# Fitting a nanobody to a charged site on MBF1

This site on transcription factor MBF1 from Pleistophoridae posed a problem of mixed chemistry. Lysines and glutamates surrounded a few nonpolar side chains and an exposed stretch of loop backbone, so a binder had to cover the hydrophobic surface without stranding the polar groups beside it.

Target sequence: MSDQDTKPLIIKKYVKKSVKQEEEVSRLVKLDVKGTKIMVHARENMKMTQKDLAGKINKPVSVVRDIEKGEEVERSVVEMVEKTLGVKVLGGK

Starting nanobody: QVQLVESGGGLVQVGGSLRLSCVVSGSVPNFNGLGWYRQAPGKRREMVADINVIGDTDYAGSVKGRFTISRDNAKKTSYLQMNNVKPEDTGVYYCRLGYPDAYWGQGTQVTVSS

Predicted complex (target, then binder):
């Protein structure tokens, strides 16, 4: 007879240090699912490819592609995207 | 060049309804973030409603439940349905396009009479 090793997890709070790692939230951000949808819809509504948008913000196309995938990016880059597209993507609006 | 033209303003009685329209035109219109603002004489222009490119809406507390913003992307038009209007709704209503910098229409007057 085999057992499942199901020890109770007593130490869930010990990871507070990793949660308190100040990710410099003011510098690095991720778009949530709503934010990426807004960005893609706004870009497409303006008839722009990812490359077109990258050119307007003076960044490689990979940067735009990564933002739309929800990857971490500098907040300042997202702000340039917001200004170019005329939408707010951080905060879900 | 982007141009916003409001219409549908006028005189409406307290408790009545009025529908404002804003048609956006231009060579490369940024028809993404839309809003309605209003300004009464001697007051600052205030937000009334906005709607984003995916249809999410937000309203000033003073109009919530009475006003509805909507958009028709095919017609590049924003609408503000004003129901159960009150005297404090009197003012010039402006259509807004864009964030953080905005294009504005010329405004349409709404006057609520008792």
């Amino acid at each position: 007879m085999s057992d499942q090793d199901t020890k109770p997890l007593i130490i869930k709070k010990y990871v507070k240090k990793s949660v308190k790692q100040e990710e410099e939230v003011s510098r690095l951000v991720k778009l949530d699912v709503k934010g990426t949808k807004i960005m893609v819809h706004a870009r497409e509504n303006m008839k722009m490819t990812q490359k077109d948008l990258a050119g307007k913000i003076n960044k490689p196309v990979s940067v735009v592609r990564d933002i739309e995938k929800g990857e971490e990016v500098e907040r300042s880059v997202v702000e340039m995207v917001e200004k170019t597209l005329g939408v707010k993507v951080l905060g879900g609006k | 060049q982007v141009q916003l033209v409001e219409s549908g303003g006028g005189l409406v009685q307290v408790g009545g309804s009025l529908r404002l329209s804003c048609v956006v035109s231009g060579s490369v219109p940024n028809f993404n973030g839309l809003g309605w603002y209003r300004q009464a004489p001697g007051k600052r222009r205030e937000m009334v409603a906005d709607i984003n490119v995916i249809g999410d809406t937000d309203y000033a507390g003073s109009v919530k439940g009475r006003f509805t913003i909507s958009r028709d992307n095919a017609k590049k038009t924003s609408y503000l349905q004003m129901n159960n209007v009150k005297p404090e709704d009197t003012g010039v209503y402006y259509c807004r396009l864009g964030y953080p910098d905005a294009y504005w229409g010329q405004g349409t007057q709404v006057t609520v009479s008792s």

All structures and outcomes here were computed, with predicted complexes judged at their interface, and nothing was measured. Nanobody numbering runs sequentially along the chain, and every mutation was made in the nanobody.

In the starting model, CDR1 lay against target Ala42, Asn45, Met46 and Val87. CDR2 covered target Ile38 and His41 and formed salt bridges with Lys34 and Lys93, while CDR3 met target Glu82, Lys83 and the Gly86–Lys88 loop. Each round was built on the running best and compared with it.

## Round 1: Tyr99Lys

Tyr99 in CDR3 packed against target Glu82, Val87 and Lys88, and shared a backbone hydrogen bond with Gly86. Incorporating Tyr99Lys was predicted to leave affinity about the same, and it was not kept. The lysine retained only the packing on Lys88, suggesting that the ring contributed less than its contacts implied.

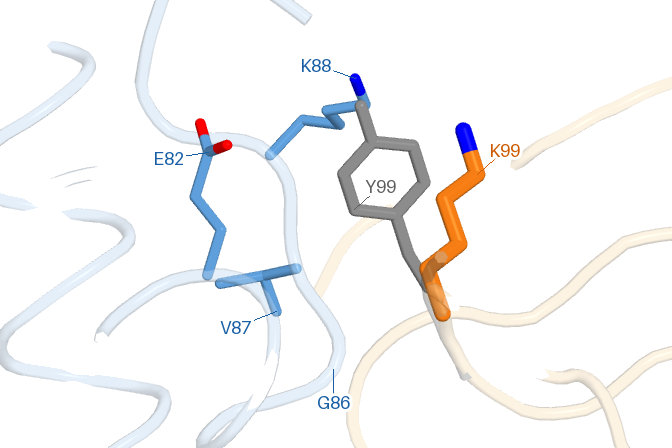
Tyr99Lys beside target Glu82, Gly86, Val87 and Lys88, with the old side chain gray, the new one orange and target residues blue. Dashes in these pictures mark polar contacts in a single prediction; some don't hold up in repeat predictions, and the text doesn't count them.

## Round 2: Asn52Leu

Asn52 in CDR2 only grazed target Ile38 and Lys93. Predicted affinity for the Asn52Leu variant went down, and it was dropped. No reliable pose emerged, but a branched hydrocarbon may have been a poor neighbor for the charged lysine.

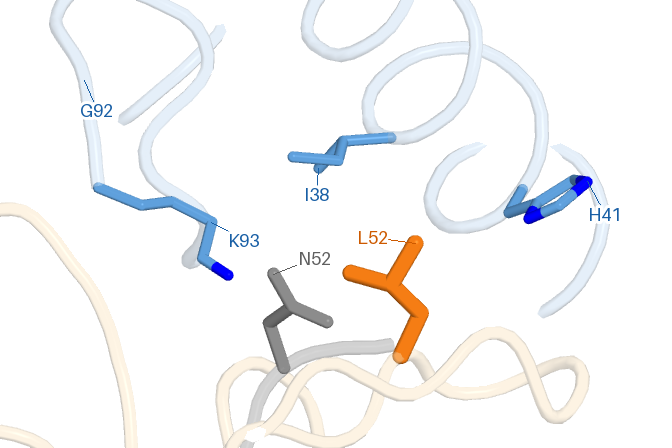
Asn52Leu near target Ile38, His41 and Lys93.

## Round 3: Asn52Asp + Gly55Asp + Tyr99Phe

Asn52 skirted target Ile38 and Lys93, Gly55 in CDR2 had no steady partner, and Tyr99 lay on Glu82, Val87 and Lys88. The variant's modelled grip neither tightened nor loosened appreciably, so the starting design stayed. Asp52 formed a salt bridge with target Lys34, Asp55 remained free, and Phe99 kept the ring packing. CDR1 gained packing but lost its hydrogen bonds to target Asn45, so gains and losses may have cancelled.

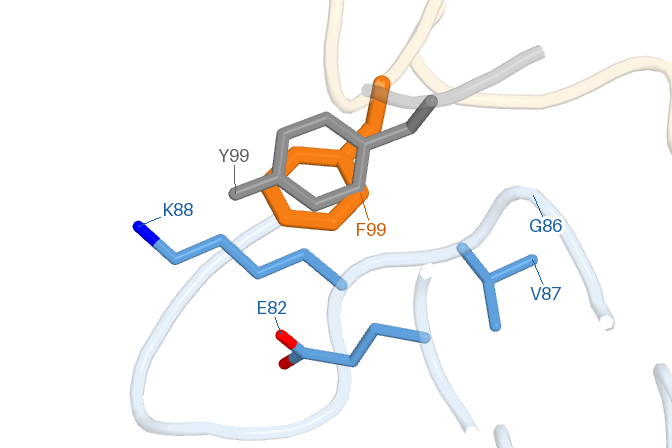
Tyr99Phe with target Glu82, Gly86, Val87 and Lys88.

## Round 4: Gly98Ala + Tyr99Asn

Gly98 in CDR3 brushed target Gly86, while Tyr99 covered Glu82, Val87 and Lys88. What this pair did was reduce predicted binding, and it was set aside. Its placement was uncertain, and neither mutation could be blamed alone.

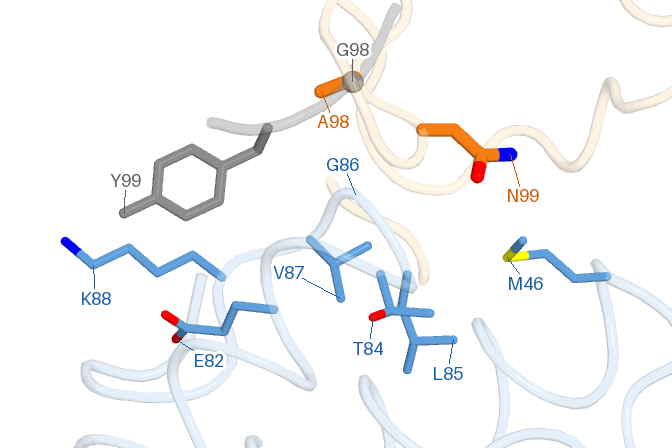
Gly98Ala + Tyr99Asn laid onto the earlier pose, near target Glu82, Gly86, Val87 and Lys88.

## Round 5: Asn30Ser + Asn52His

Asn30 in CDR1 packed on target Met46, and Asn52 lay at the edge of Ile38 and Lys93. Incorporating both mutations lowered predicted affinity, and neither was kept. There was no dependable pose to explain the loss, though a bulkier residue at position 52 was again a suspect.

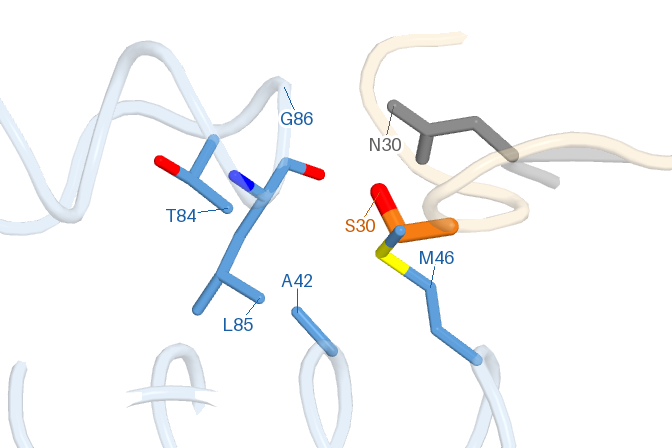
Asn30Ser laid onto the earlier pose, near target Met46, Leu85 and Gly86.

## Round 6: Tyr99Phe

This mutation removed only the hydroxyl from the ring lying on target Glu82, Val87 and Lys88. Predicted affinity stayed about the same, and tyrosine remained. Phenylalanine kept that packing without the backbone bond to Gly86, so neither the hydroxyl nor that bond appeared essential.

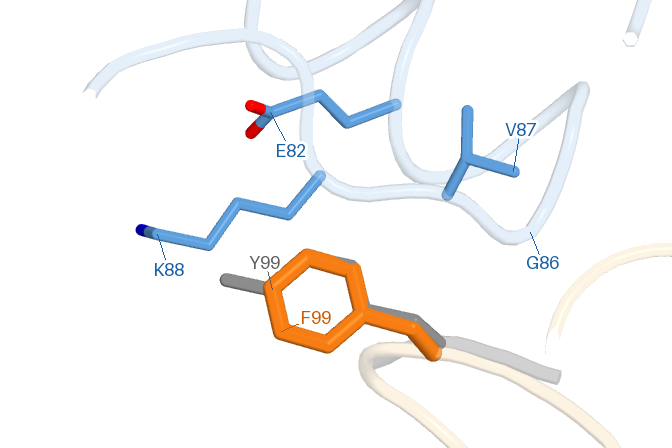
Tyr99Phe against target Glu82, Val87 and Lys88.

## Round 7: Pro100Arg

Pro100 in CDR3 packed on target Lys83. The modelled grip of the Pro100Arg variant tightened, making it the running best. Arginine packed against target Glu79 and Glu82 and formed salt bridges with both, probably because its long, positive side chain could span acids one helical turn apart. Binder Asp101 also settled against Lys83, and binder Thr57 gained a backbone hydrogen bond to target Lys93.

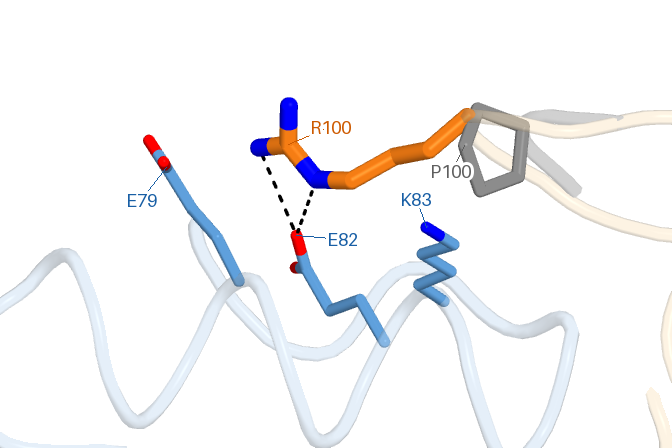
Pro100Arg with target Glu79, Glu82 and Lys83.

## Round 8: Gly33Gln + Ala102Pro

Gly33 in CDR1 shared a backbone hydrogen bond with target Gly86, while Ala102 in CDR3 had no steady contact. What the pair did was boost predicted binding by a large margin, and both were carried forward. Gln33 packed on target Val87 and hydrogen-bonded to the Lys88 backbone, plausibly satisfying nonpolar and polar surface together. Pro102 had no lasting partner but may have stiffened CDR3, so the credit could not be divided.

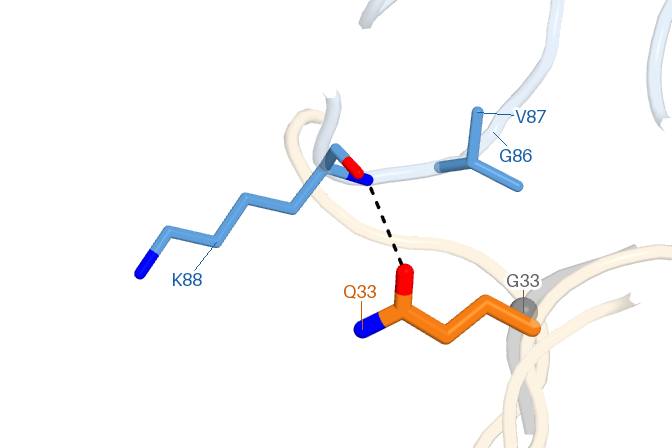
Gly33Gln beside target Gly86, Val87 and Lys88.

## Round 9: Phe31Leu + Val53Tyr + Asp101Arg

The Phe31 backbone in CDR1 bonded to target Asn45. Val53 in CDR2 packed on target Ile38, His41, Ala42 and Asn45, and Asp101 formed a salt bridge with Lys83. Incorporating all three sharply reduced predicted affinity, and they were discarded. No trustworthy pose remained. Crowding by tyrosine and repulsion between arginine and Lys83 were both plausible causes.

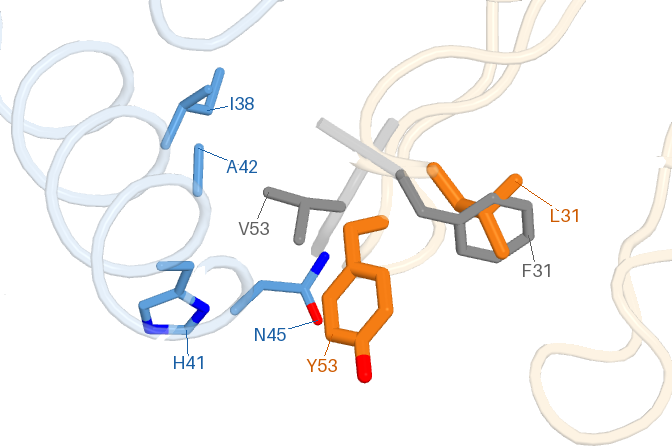
Phe31Leu + Val53Tyr with target Ile38, His41, Ala42 and Asn45.

## Round 10: Asn32Arg + Asn52Arg

Asn32 in CDR1 hydrogen-bonded to target Asn45 and the backbones of Ala42 and Leu85, and packed on Ala42 and Val87. Asn52 just reached target Ile38. Predicted affinity for the variant fell steeply, and it was dropped. It could not be placed with confidence. Arginine may have been too long for the Asn32 network, or unwelcome at position 52 near the target's lysines.

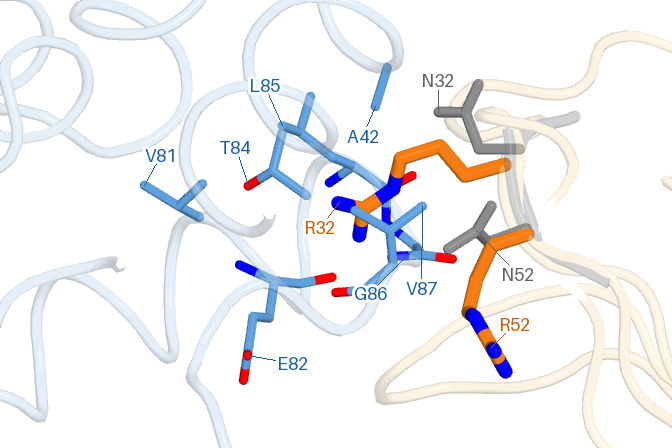
Asn32Arg + Asn52Arg laid onto the earlier pose, near target Ala42, Leu85 and Val87.

## Round 11: Ile54Trp + Gly98Asn

Ile54 in CDR2 packed on target Lys37, Ile38 and His41, while Gly98 grazed Gly86. The variant's modelled grip loosened greatly, leaving the running best unchanged. The pose was unresolved, and added bulk at either position could have been responsible.

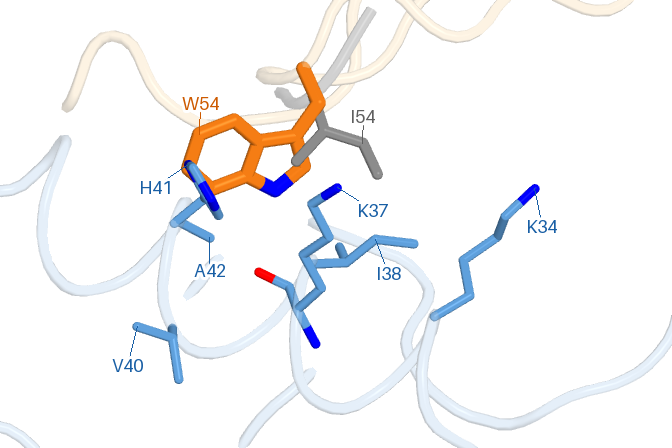
Ile54Trp laid onto the earlier pose, near target Lys37, Ile38 and His41.

## Round 12: Arg100Tyr

Arg100 bridged target Glu79 and Glu82 and packed on Lys83. What Arg100Tyr did was reduce predicted binding, so arginine stayed. Tyrosine packed on Glu82 and hydrogen-bonded to it, but both salt bridges vanished, as did binder Gln33's contacts with target Val87 and Lys88. A neutral donor seemed an inadequate substitute for positive charge.

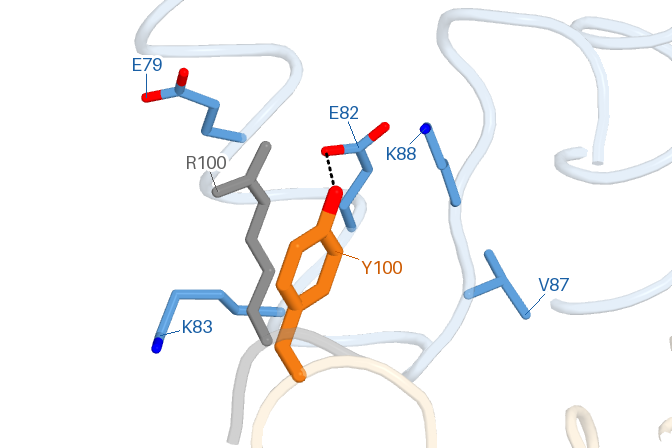
Arg100Tyr with target Glu79, Glu82 and Lys83.

## Round 13: Val53Ile + Tyr99Phe + Arg100Tyr

Val53 sat on the target helix from Ile38 to Asn45, Tyr99 on Glu82, Val87 and Lys88, and Arg100 at Glu79 and Glu82. Incorporating the three lowered predicted affinity, and none was kept. Ile53 reproduced valine's contacts, Phe99 lost Glu82, and Tyr100 again offered a hydrogen bond in place of salt bridges. Given round 12, Arg100Tyr was the likeliest cause.

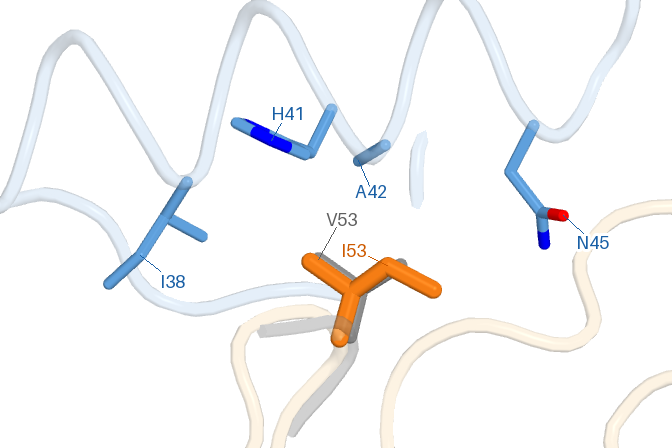
Val53Ile against target Ile38, His41, Ala42 and Asn45.

## Round 14: Asn30Ser

Asn30 by now packed on target Met46, Leu85 and Gly86. Predicted affinity for the Asn30Ser variant held roughly steady, and it was not adopted. Serine kept Met46 and traded the other packing for a hydrogen bond to the Leu85 backbone, apparently an even exchange. This pointed toward Asn52His as the problem in round 5, although the background differed.

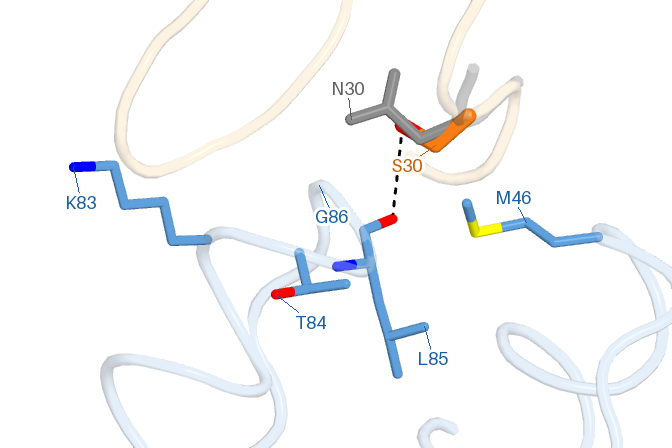
Asn30Ser near target Met46, Leu85 and Gly86.

## Round 15: Gln33Asn

Gln33 packed on target Val87 and bonded to the Lys88 backbone. The modelled grip of the Gln33Asn variant loosened markedly, so glutamine stayed. Asparagine still touched Val87 but lost the hydrogen bond, and binder Asn32 lost its bond to target Ala42. The same amide, one methylene shorter, probably could not reach.

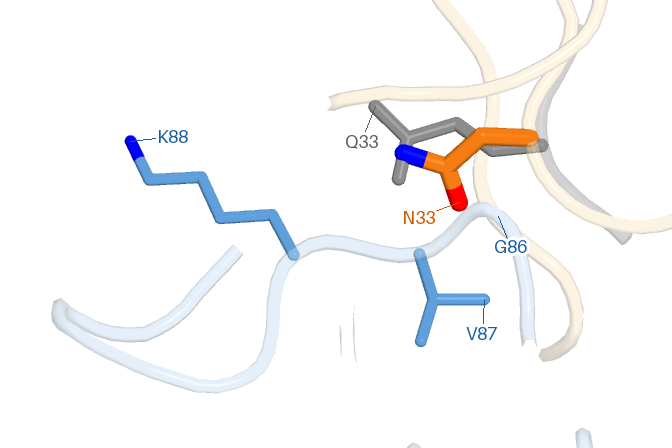
Gln33Asn beside target Gly86, Val87 and Lys88.

## Round 16: Ile54Glu + Gly98Ser

Ile54 covered target Lys37, Ile38 and His41, and Gly98 lightly touched Gly86. What these mutations did was cut predicted binding severely, and they were discarded. No convincing pose was found. Despite the nearby lysines, glutamate may have been a poor cover for Ile38, but the lost glycine could equally have mattered.

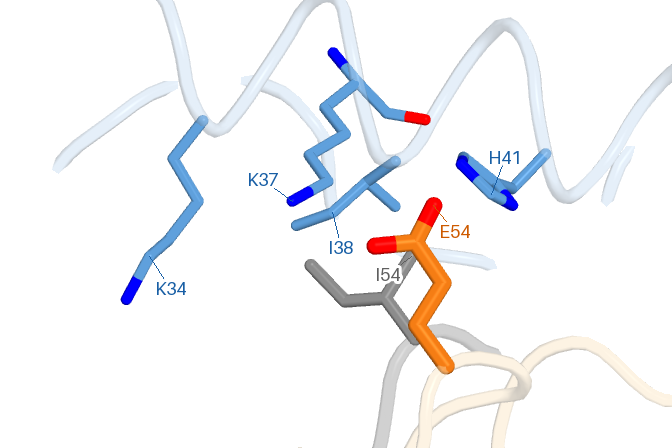
Ile54Glu laid onto the earlier pose, near target Lys34, Lys37, Ile38 and His41.

## Round 17: Pro29Arg + Asn30Ser + Gly55Asp

Pro29 in CDR1 grazed target Met46, Asn30 packed on Met46, Leu85 and Gly86, and Gly55 had no steady partner. Incorporating all three boosted predicted affinity, giving a new running best. Ser30 bonded to the Leu85 backbone, Arg29 still only grazed Met46, and Asp55 stayed free. Binder framework residue Asn73 gained a hydrogen bond to target Asn45, while binder Val53 lost contact with Ile38. Since Asn30Ser alone had been neutral, the direct contacts did not explain the gain.

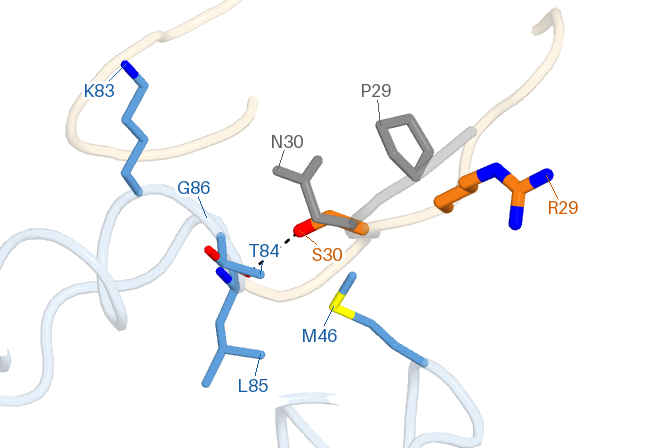
Pro29Arg + Asn30Ser near target Met46, Leu85 and Gly86.

## Round 18: Gln33Trp + Asp50Gln

Gln33 engaged target Val87 and the Lys88 backbone, while Asp50 in CDR2 formed a salt bridge with Lys93. Predicted affinity for the variant went down, and it was dropped. Trp33 kept Val87, and both new residues hydrogen-bonded to the Lys93 backbone. Those bonds apparently did not repay the lost Lys88 bond and salt bridge.

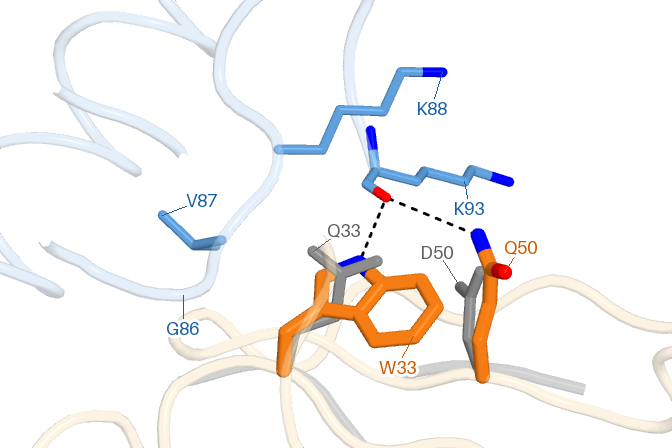
Gln33Trp + Asp50Gln with target Val87, Lys88 and Lys93.

## Round 19: Gly98His

Gly98 made only glancing contact with target Gly86. The modelled grip of the Gly98His variant loosened, and glycine stayed. Histidine packed on Gly86 and binder Tyr99 regained its backbone bond there, but binder Phe31 and Asn73 both lost their bonds to target Asn45. A side chain here may have nudged the nanobody out of position, consistent with the losses in every variant that replaced Gly98.

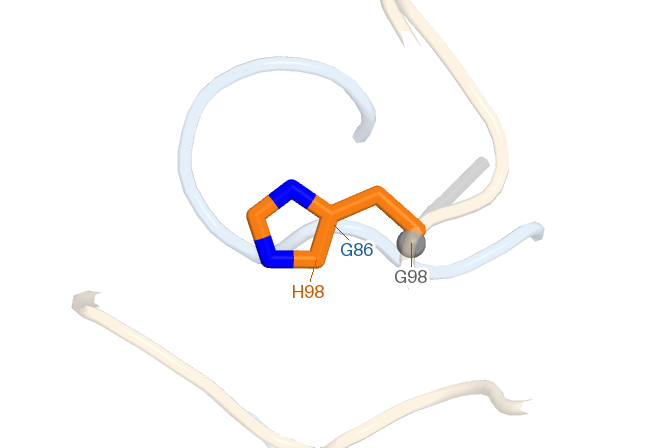
Gly98His beside target Gly86.

## The resulting design

The best design overall came from round 17 and carried Pro29Arg + Asn30Ser + Gly33Gln + Gly55Asp + Pro100Arg + Ala102Pro. Its interface was modelled with confidence, and its predicted binding was far better than that of the start.

Final nanobody: QVQLVESGGGLVQVGGSLRLSCVVSGSVRSFNQLGWYRQAPGKRREMVADINVIDDTDYAGSVKGRFTISRDNAKKTSYLQMNNVKPEDTGVYYCRLGYRDPYWGQGTQVTVSS

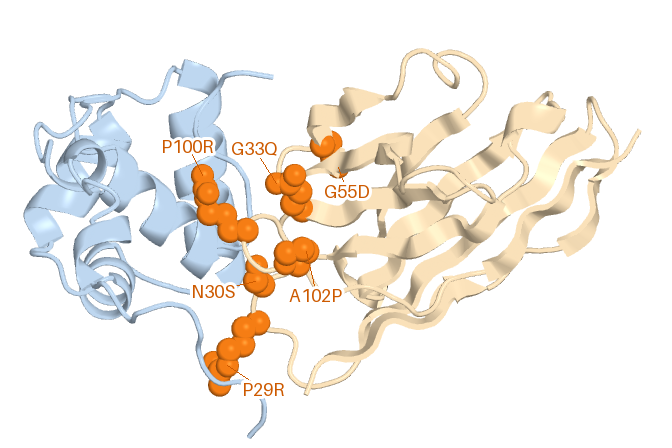
The whole final complex, with the target pale blue, the binder pale orange and side chains that differ from the start as orange spheres.

## What this target wants from a binder

The predictions most clearly favored arginine at binder position 100, bridging target Glu79 and Glu82, and glutamine at 33, long enough to cross Val87 and reach the Lys88 backbone. Binder Asn32 sat in a hydrogen-bond network with target Ala42, Asn45 and Leu85. Binder Val53 and Ile54 supplied compact nonpolar cover for the helix around His41, and Asp50, Asp56 and Asp101 paired with target Lys93, Lys34 and Lys83, respectively. These supporting residues looked worth preserving, though none was changed alone.

Binder position 99 tolerated phenylalanine or lysine, and position 30 accepted asparagine or serine. The predictions disfavored a shorter amide at 33, tyrosine in place of Arg100, and replacing Gly98. At 52, only asparagine and aspartate appeared in designs that held their predicted affinity, so larger or hydrophobic side chains looked best avoided there.